Engineer: The target is a helix-turn-helix DNA binding domain protein: MASKAKCETTEYAGMLRRMIRAYGRRVGDADVEDLAVMLEVQRELDAAIQAAVDSQRENHGRSWADIARATGTSRQAAQKKYGV

The starting binder is an antibody Fv: VH: EVQLVESGGGLVQPGGSLRLSCAASGFFFNLFIMNWVRQAPGKGLEWVGEIRSKESSYTTHYAESVKGRFTISRDDSKNSLYLQMNSLKTEDTAVYYCARYTIYSTDGGPNGEGLDPWGQGTTVTVSS VL: DIVMTQTPLSLSVTPGQPASISCKSSQSLLDEDETSYLNWVLQKPGQSPQRLIYEATDRLSGVPDRFSGSGSGTDFTLKISRVEAEDVGVYYCMQVYSRPTFGQGTKLEIK

Predicted structure:
């Protein structure tokens, strides 16, 4: 499923997985300093997860229990990690 | 643990109808494209069709051999996949498997695109 | 539809000896990221299919390292370095580049 025009979120995640694996192979054969850039990409993903949690809460009415179930944590842990 | 369990198979006459079910557990069923695959006695595996998630409005696609006779549906609230088979022919005799289209593992293992897991199958016999 | 062709359709192997199964696709299974969308699936007697290999070469967790996949694009091989009794069954290649299609199957037996 290579088309990017209309794909399901899970298919989008599959394309991203393949790009991340290819990026890791590229960095592994590149300069050691490229690891630092790769870690910045990781931090951007963490920020995107936070934004996704905020949107699920604000735009779709999800409870902290809903977030906890999806992220595999307790309600208190989810609220501590992603709350204000 | 991820599981798929098919049911509803049986003996039916040509021209008849039958409805198969597949109960899913251990994963977020609503996220995944689901498939039916069949295996005629002593023969190989044949893809029957797929149903996509709610995000794609549950769009379905079918193998040409069953198009217009079979209908795939799902109920995400019950973690269930269905196959409605109408106008059955003797060549529809097979074991029917449901299978998840997996793109990545949610259980920590590496797992590229493919059909995994498969259910145990349910047998459909179309005979006079 | 992409046609998958397996050879041989049947293998009879002495325990401890190697086995090799070929699979050819009617068109390339490569994507832009050099991934080949080829799976190997085993169906043991009386059981449902189980996936062994994805992306032509990568073993699923729990699959013994005596199983190895190779090849790219249109030509693929599954090798079993030392066949064991538990390896009997029918092996299918399956492509997921498009709507899934399967090879005819290769029945592996111990002699």
């Amino acid at each position: 499923m290579a088309s990017k025009a209309k794909c399901e979120t899970t298919e989008y995640a599959g394309m991203l997985r393949r790009m991340i694996r290819a990026y890791g192979r590229r960095v592994g054969d590149a300069d050691v300093e490229d690891l630092a850039v790769m870690l910045e990409v990781q931090r951007e993903l963490d920020a995107a997860i936070q934004a996704a949690v905020d949107s699920q809460r604000e735009n779709h009415g999800r409870s902290w229990a809903d977030i906890a179930r999806a992220t595999g944590t307790s309600r208190q842990a989810a609220q501590k990690k992603y709350g204000v | 643990e991820v599981q798929l369990v098919e049911s509803g198979g049986g003996l039916v006459q040509p021209g008849g109808s039958l409805r198969l079910s597949c109960a899913a557990s251990g994963f977020f069923f609503n996220l995944f494209i689901m498939n039916w695959v069949r295996q005629a006695p002593g023969k190989g595996l044949e893809w029957v069709g797929e149903i996509r998630s709610k995000e794609s409005s549950y769009t379905t696609h079918y193998a040409e051999s069953v198009k217009g006779r079979f209908t795939i549906s799902r109920d995400d609230s019950k973690n269930s996949l269905y196959l409605q088979m109408n106008s059955l022919k003797t060549e529809d005799t097979a074991v029917y498997y449901c299978a998840r289209y997996t793109i990545y593992s949610t259980d920590g293992g590496p797992n590229g695109e493919g059909l995994d897991p498969w259910g145990q199958g349910t047998t459909v016999t179309v005979s006079s | 539809d992409i046609v998958m062709t397996q050879t041989p359709l049947s293998l009879s192997v002495t325990p401890g000896q190697p086995a090799s199964i070929s699979c050819k696709s009617s068109q390339s299974l490569l994507d832009e990221d050099e991934t080949s969308y080829l799976n190997w699936v085993l169906q043991k007697p009386g059981q449902s299919p189980q996936r062994l290999i994805y992306e032509a070469t990568d073993r699923l967790s729990g699959v013994p390292d005596r199983f190895s996949g190779s090849g790219s694009g249109t030509d693929f091989t599954l090798k079993i370095s030392r066949v064991e009794a538990e390896d009997v069954g029918v092996y299918y290649c399956m492509q997921v580049y498009s709507r899934p299609t399967f090879g005819q199957g290769t029945k592996l037996e111990i002699k």

Numbering runs sequentially along each chain. H: and L: mark heavy and light chain residues, and target residues have no prefix. What does the site look like?

Analyst: All structures and binding outcomes here come from computation, not measurement. The heavy chain meets an acidic patch, where Glu8 lies in a loop and Glu11 near the start of a helix. Further along that helix, Arg17, Arg18 and Arg21 form a basic patch facing acidic residues from CDR-H3 and the light chain.

Engineer: We compare each trial with the best design so far, the reference. How does H:N111G in CDR-H3 fare against the start?

Analyst: It is predicted to bind better and becomes the reference. H:Asn111 only grazes Arg17, and glycine only grazes Arg17 and Arg21, but the pose shifts. H:Leu31 and H:Phe32 gain contact with Thr10, while H:Ile103 moves from Thr10 and Glu11 to Ala13. Glycine's backbone freedom may let the loop settle differently.

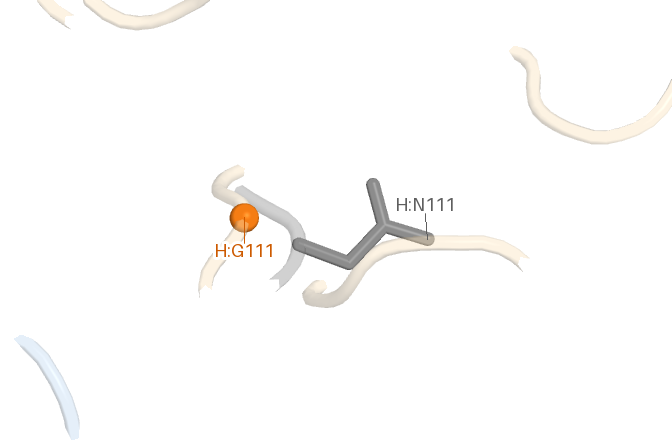
H:N111G, with no target residue near enough to draw; close-ups show the old side chain in gray, the new in orange and target residues in blue. These views use one predicted model apiece and draw its polar contacts as dashes; the description keeps to bonds found in a majority of the models.

Engineer: What about H:L31I in CDR-H1?

Analyst: It scores above the reference and is carried forward. Leucine's backbone hydrogen bond with Thr10 gives way to isoleucine packing against that residue. Elsewhere, H:Phe28 gains contact with Arg69, and H:Glu113 and L:Glu55 pair with Arg17. Branching closer to the backbone may suit the surface around Thr10.

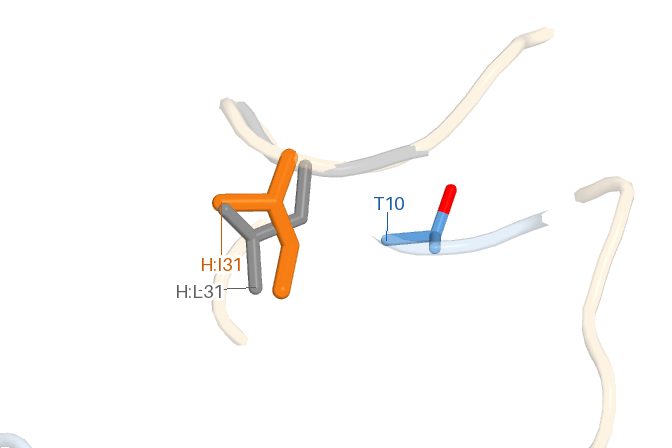
H:L31I beside target Thr10.

Engineer: How does H:S56R in CDR-H2 do?

Analyst: This replacement is predicted to impair binding, so serine stays. Serine hydrogen-bonds to Glu8. Arginine still touches Glu8 but bonds instead to the backbone of Lys6 and Cys7. The short, direct bond seems more useful than a longer reach.

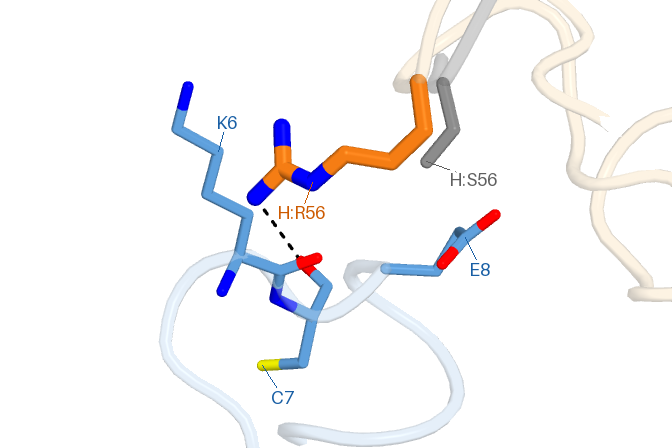
H:S56R with target Lys6, Cys7 and Glu8.

Engineer: And H:I33R in CDR-H1?

Analyst: It comes out far behind in the prediction. Isoleucine rests against Glu8 and Glu11. Arginine forms a salt bridge with Glu11, but H:Arg52 loses its bridge to Glu8, as does H:Glu113 to Arg17. Despite its complementary charge, another arginine probably crowds this patch.

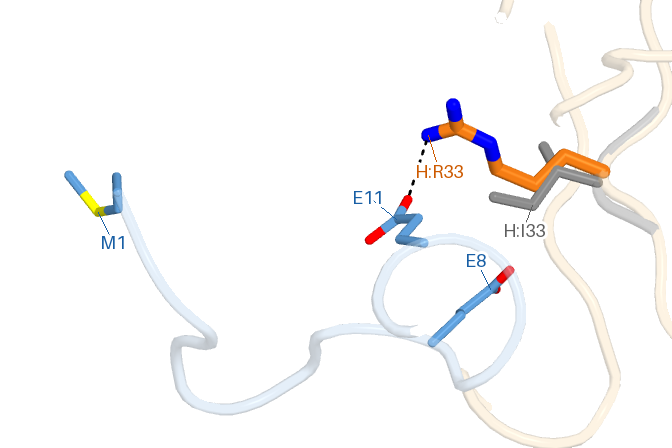
H:I33R among target Met1, Glu8 and Glu11.

Engineer: What happens with H:R52S in CDR-H2?

Analyst: The variant is expected to be a much weaker binder. Arginine bridges to both Glu8 and Glu11, whereas serine hardly reaches Glu8. Bridges to Arg17 and Arg21 also disappear, although H:Glu113 gains one with Lys4. This suggests that H:Arg52 helps position the whole interface.

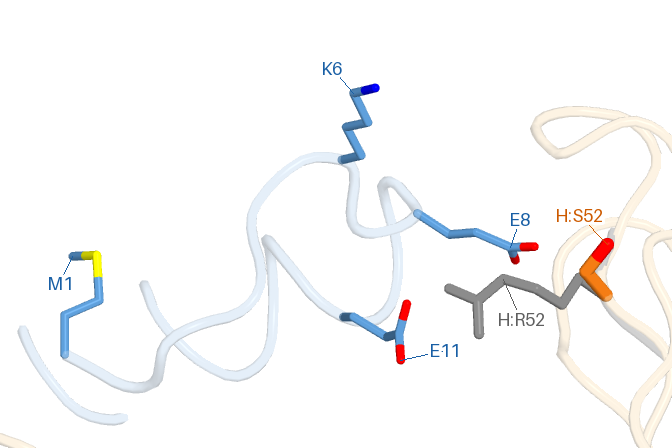
H:R52S with target Met1, Lys6, Glu8 and Glu11.

Engineer: Where does H:Y101L in CDR-H3 land?

Analyst: It scores far below the reference. Tyrosine only brushes Glu11, yet the leucine variant cannot be placed reliably on the target. The contacts don't explain a loss this large; the ring might support the loop's shape.

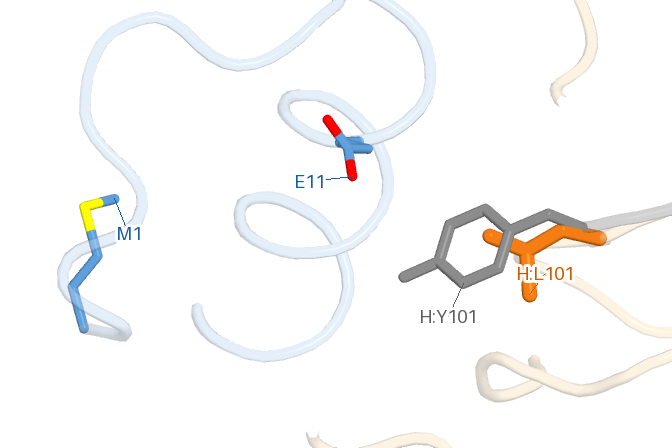
H:Y101L near target Met1 and Glu11.

Engineer: On the light chain, what does L:Y97L in CDR-L3 do?

Analyst: Predicted binding is about the same, and the reference stands. Tyrosine skims Met1 and Ser3, and leucine skims only Met1, so there appears to be little at stake.

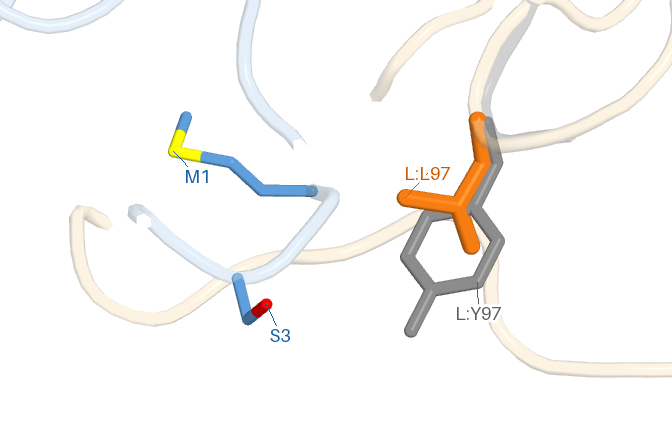
L:Y97L near target Met1 and Ser3.

Engineer: How about L:D33E in CDR-L1?

Analyst: It comes out roughly level in the prediction and is not kept. Aspartate lies against Arg18 in a salt bridge, while the longer glutamate lies against Met19 instead. H:Glu113 also loses its bridge to Arg17. Either the new packing compensates, or those bridges contribute little.

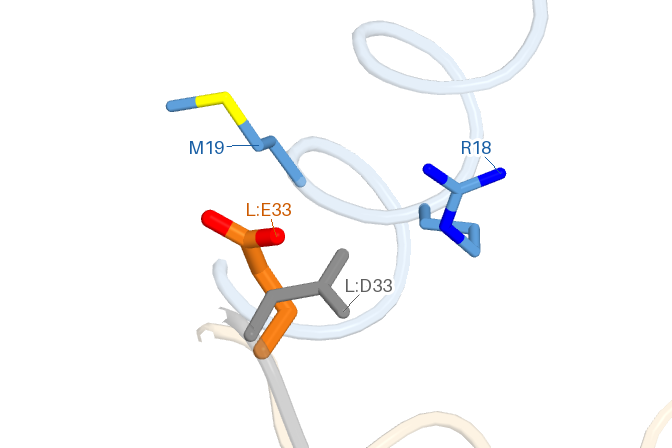
L:D33E with target Arg18 and Met19.

Engineer: Back in CDR-H1, what comes of H:I33H?

Analyst: It is predicted to bind far worse. Isoleucine's fit against Glu8 and Glu11 gives way to a pose too uncertain to interpret. Taken with the arginine result, this points to a preference for a compact, nonpolar side chain.

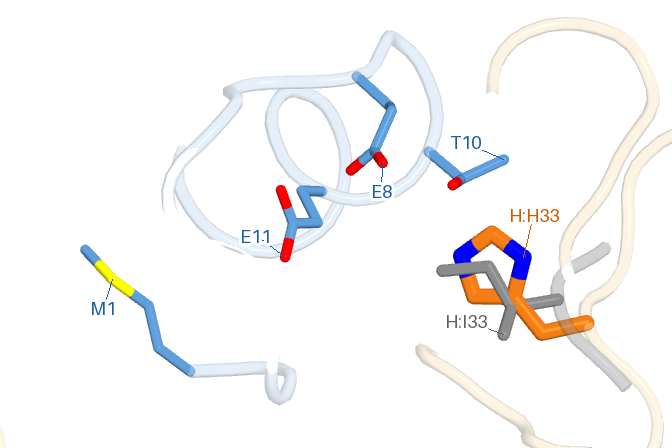
H:I33H with target Met1, Glu8, Thr10 and Glu11.

Engineer: And H:R52Y in CDR-H2?

Analyst: That scores far below the reference, and no dependable pose emerges. Tyrosine is large but uncharged, so it cannot reproduce the salt bridges to Glu8 and Glu11. Since both a small and a large neutral residue fall behind, the position likely needs positive charge with reach.

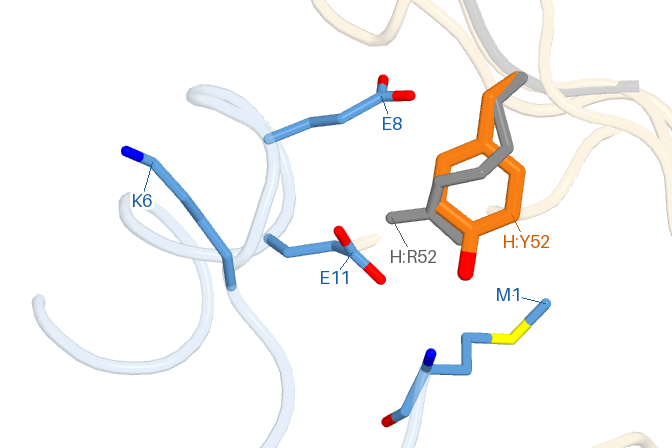
H:R52Y laid onto the reference's pose, with target Met1, Lys6, Glu8 and Glu11.

Engineer: What is the effect of H:I103L in CDR-H3?

Analyst: It is expected to be a weaker binder, so isoleucine remains. Both isomers sit against Ala13 and Gly14, but with leucine, H:Glu113 loses its bridge to Arg17 and L:Asp58 its bridge to Arg21. Small target residues allow a close approach to the helix, where different branching may nudge neighboring contacts out of place.

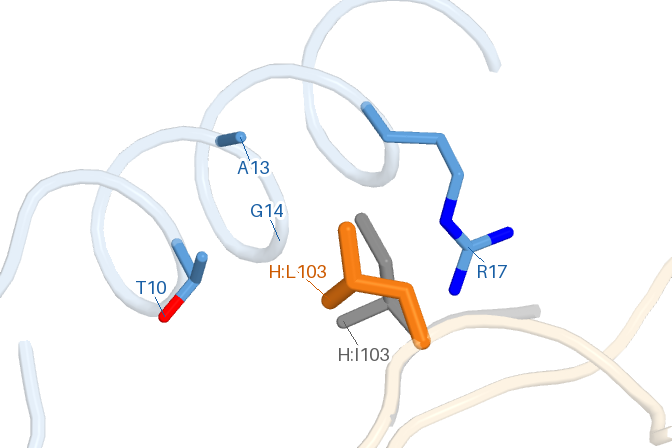
H:I103L with target Thr10, Ala13, Gly14 and Arg17.

Engineer: How does H:F28Y in CDR-H1 compare?

Analyst: It comes out behind in the prediction. Phenylalanine nestles against Arg69 and Ala70. Tyrosine trades that for a hydrogen bond to the Arg69 backbone, and the bridge between L:Asp58 and Arg21 is lost. Accommodating the hydroxyl may pull the ring away from its packing surface.

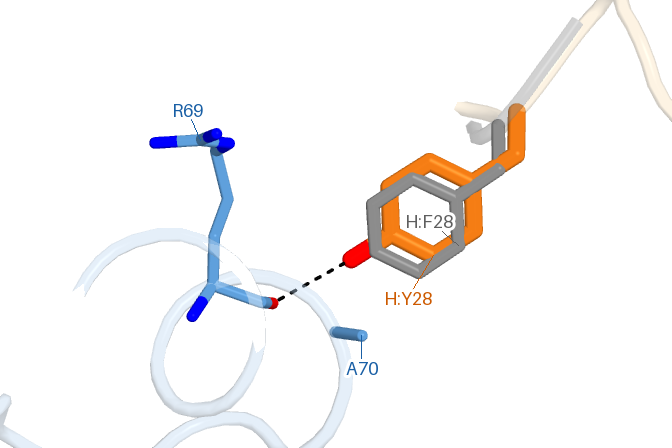
H:F28Y beside target Arg69 and Ala70.

Engineer: What about L:D33F in CDR-L1?

Analyst: This replacement is predicted to improve binding and joins the reference. Phenylalanine gives up aspartate's salt bridge with Arg18, but lies against both Arg18 and Met19 and makes a backbone hydrogen bond with Arg25. Glutamate also drops that bridge at no clear cost, so covering the nonpolar parts of these side chains seems to matter more than charge here.

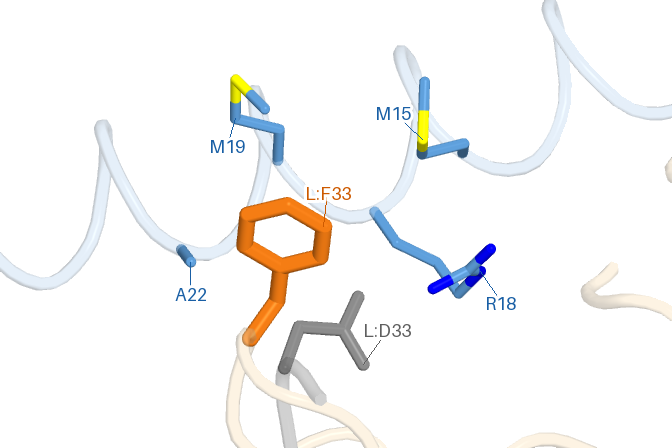
L:D33F with target Met15, Arg18, Met19 and Ala22.

Engineer: How does L:Y97L do on this new reference?

Analyst: It again scores about the same, and tyrosine stays. Tyrosine now rests on Ser3, while leucine has no consistent contact with the target. That contact looks dispensable.

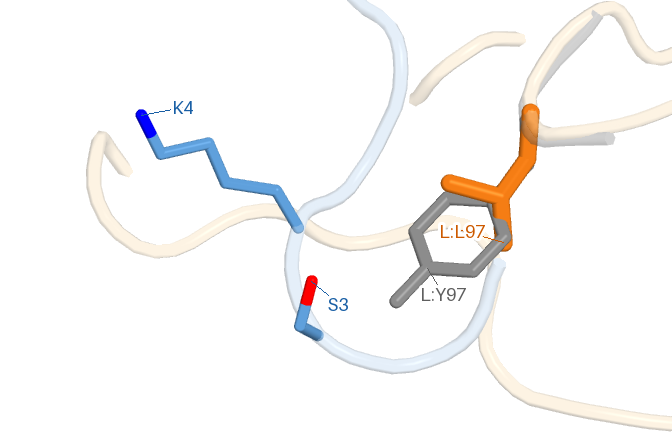
L:Y97L near target Ser3 and Lys4.

Engineer: And L:Y37D in CDR-L1?

Analyst: Predicted binding hardly changes, so the reference holds. Tyrosine lies against Arg18 and hydrogen-bonds to it, whereas aspartate pairs with Lys4. CDR-H3 gains a backbone hydrogen bond with Arg17 and packing against Gly14, but the bridges from H:Arg52 to Glu8 and H:Glu113 to Arg17 go. The gains and losses plausibly cancel.

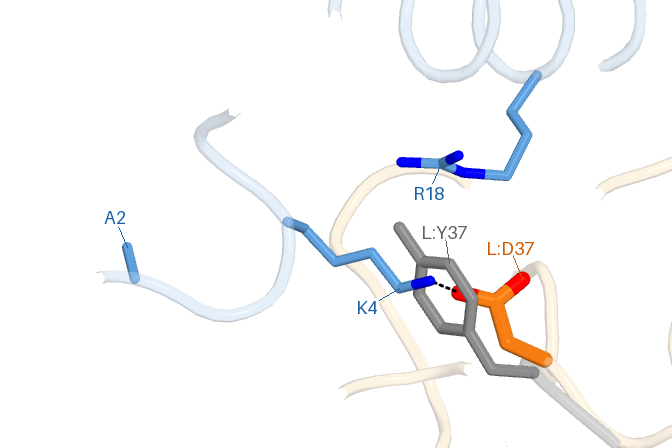
L:Y37D with target Ala2, Lys4 and Arg18.

Engineer: Which design ranks highest overall?

Analyst: The one carrying H:N111G, H:L31I and L:D33F: VH: EVQLVESGGGLVQPGGSLRLSCAASGFFFNIFIMNWVRQAPGKGLEWVGEIRSKESSYTTHYAESVKGRFTISRDDSKNSLYLQMNSLKTEDTAVYYCARYTIYSTDGGPGGEGLDPWGQGTTVTVSS VL: DIVMTQTPLSLSVTPGQPASISCKSSQSLLDEFETSYLNWVLQKPGQSPQRLIYEATDRLSGVPDRFSGSGSGTDFTLKISRVEAEDVGVYYCMQVYSRPTFGQGTKLEIK

It is predicted to bind far better than the start, with moderate confidence in the modelled interface.

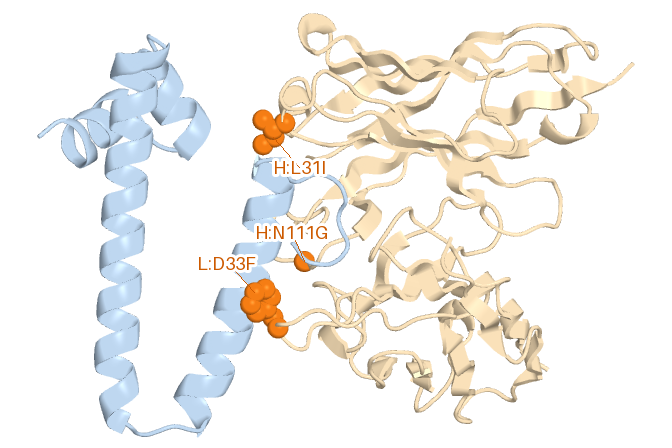
The whole final complex, with the target in pale blue, the binder in pale orange and side chains that differ from the start as orange spheres.

Engineer: So what does this target want from a binder?

Analyst: At Glu8 and Glu11, the predictions favor long, positive H:Arg52, compact, nonpolar H:Ile33 and small, hydrogen-bonding H:Ser56. They prefer isoleucine to leucine at H:31 and H:103 along the helix, and phenylalanine to tyrosine at H:28 against Arg69 and Ala70. In CDR-H3 they favor H:Tyr101 and H:Gly111, possibly for loop shape.

At the basic patch, H:Glu113, L:Asp31, L:Glu55 and L:Asp58 supply the modelled salt bridges, though no trial replaces them, and an aromatic ring at L:33 is favored over Arg18 and Met19. L:37 and L:97 tolerate the replacements tried. The predictions argue most strongly against neutralizing H:52, putting a bulky polar residue at H:33, or swapping the ring at H:101 for leucine.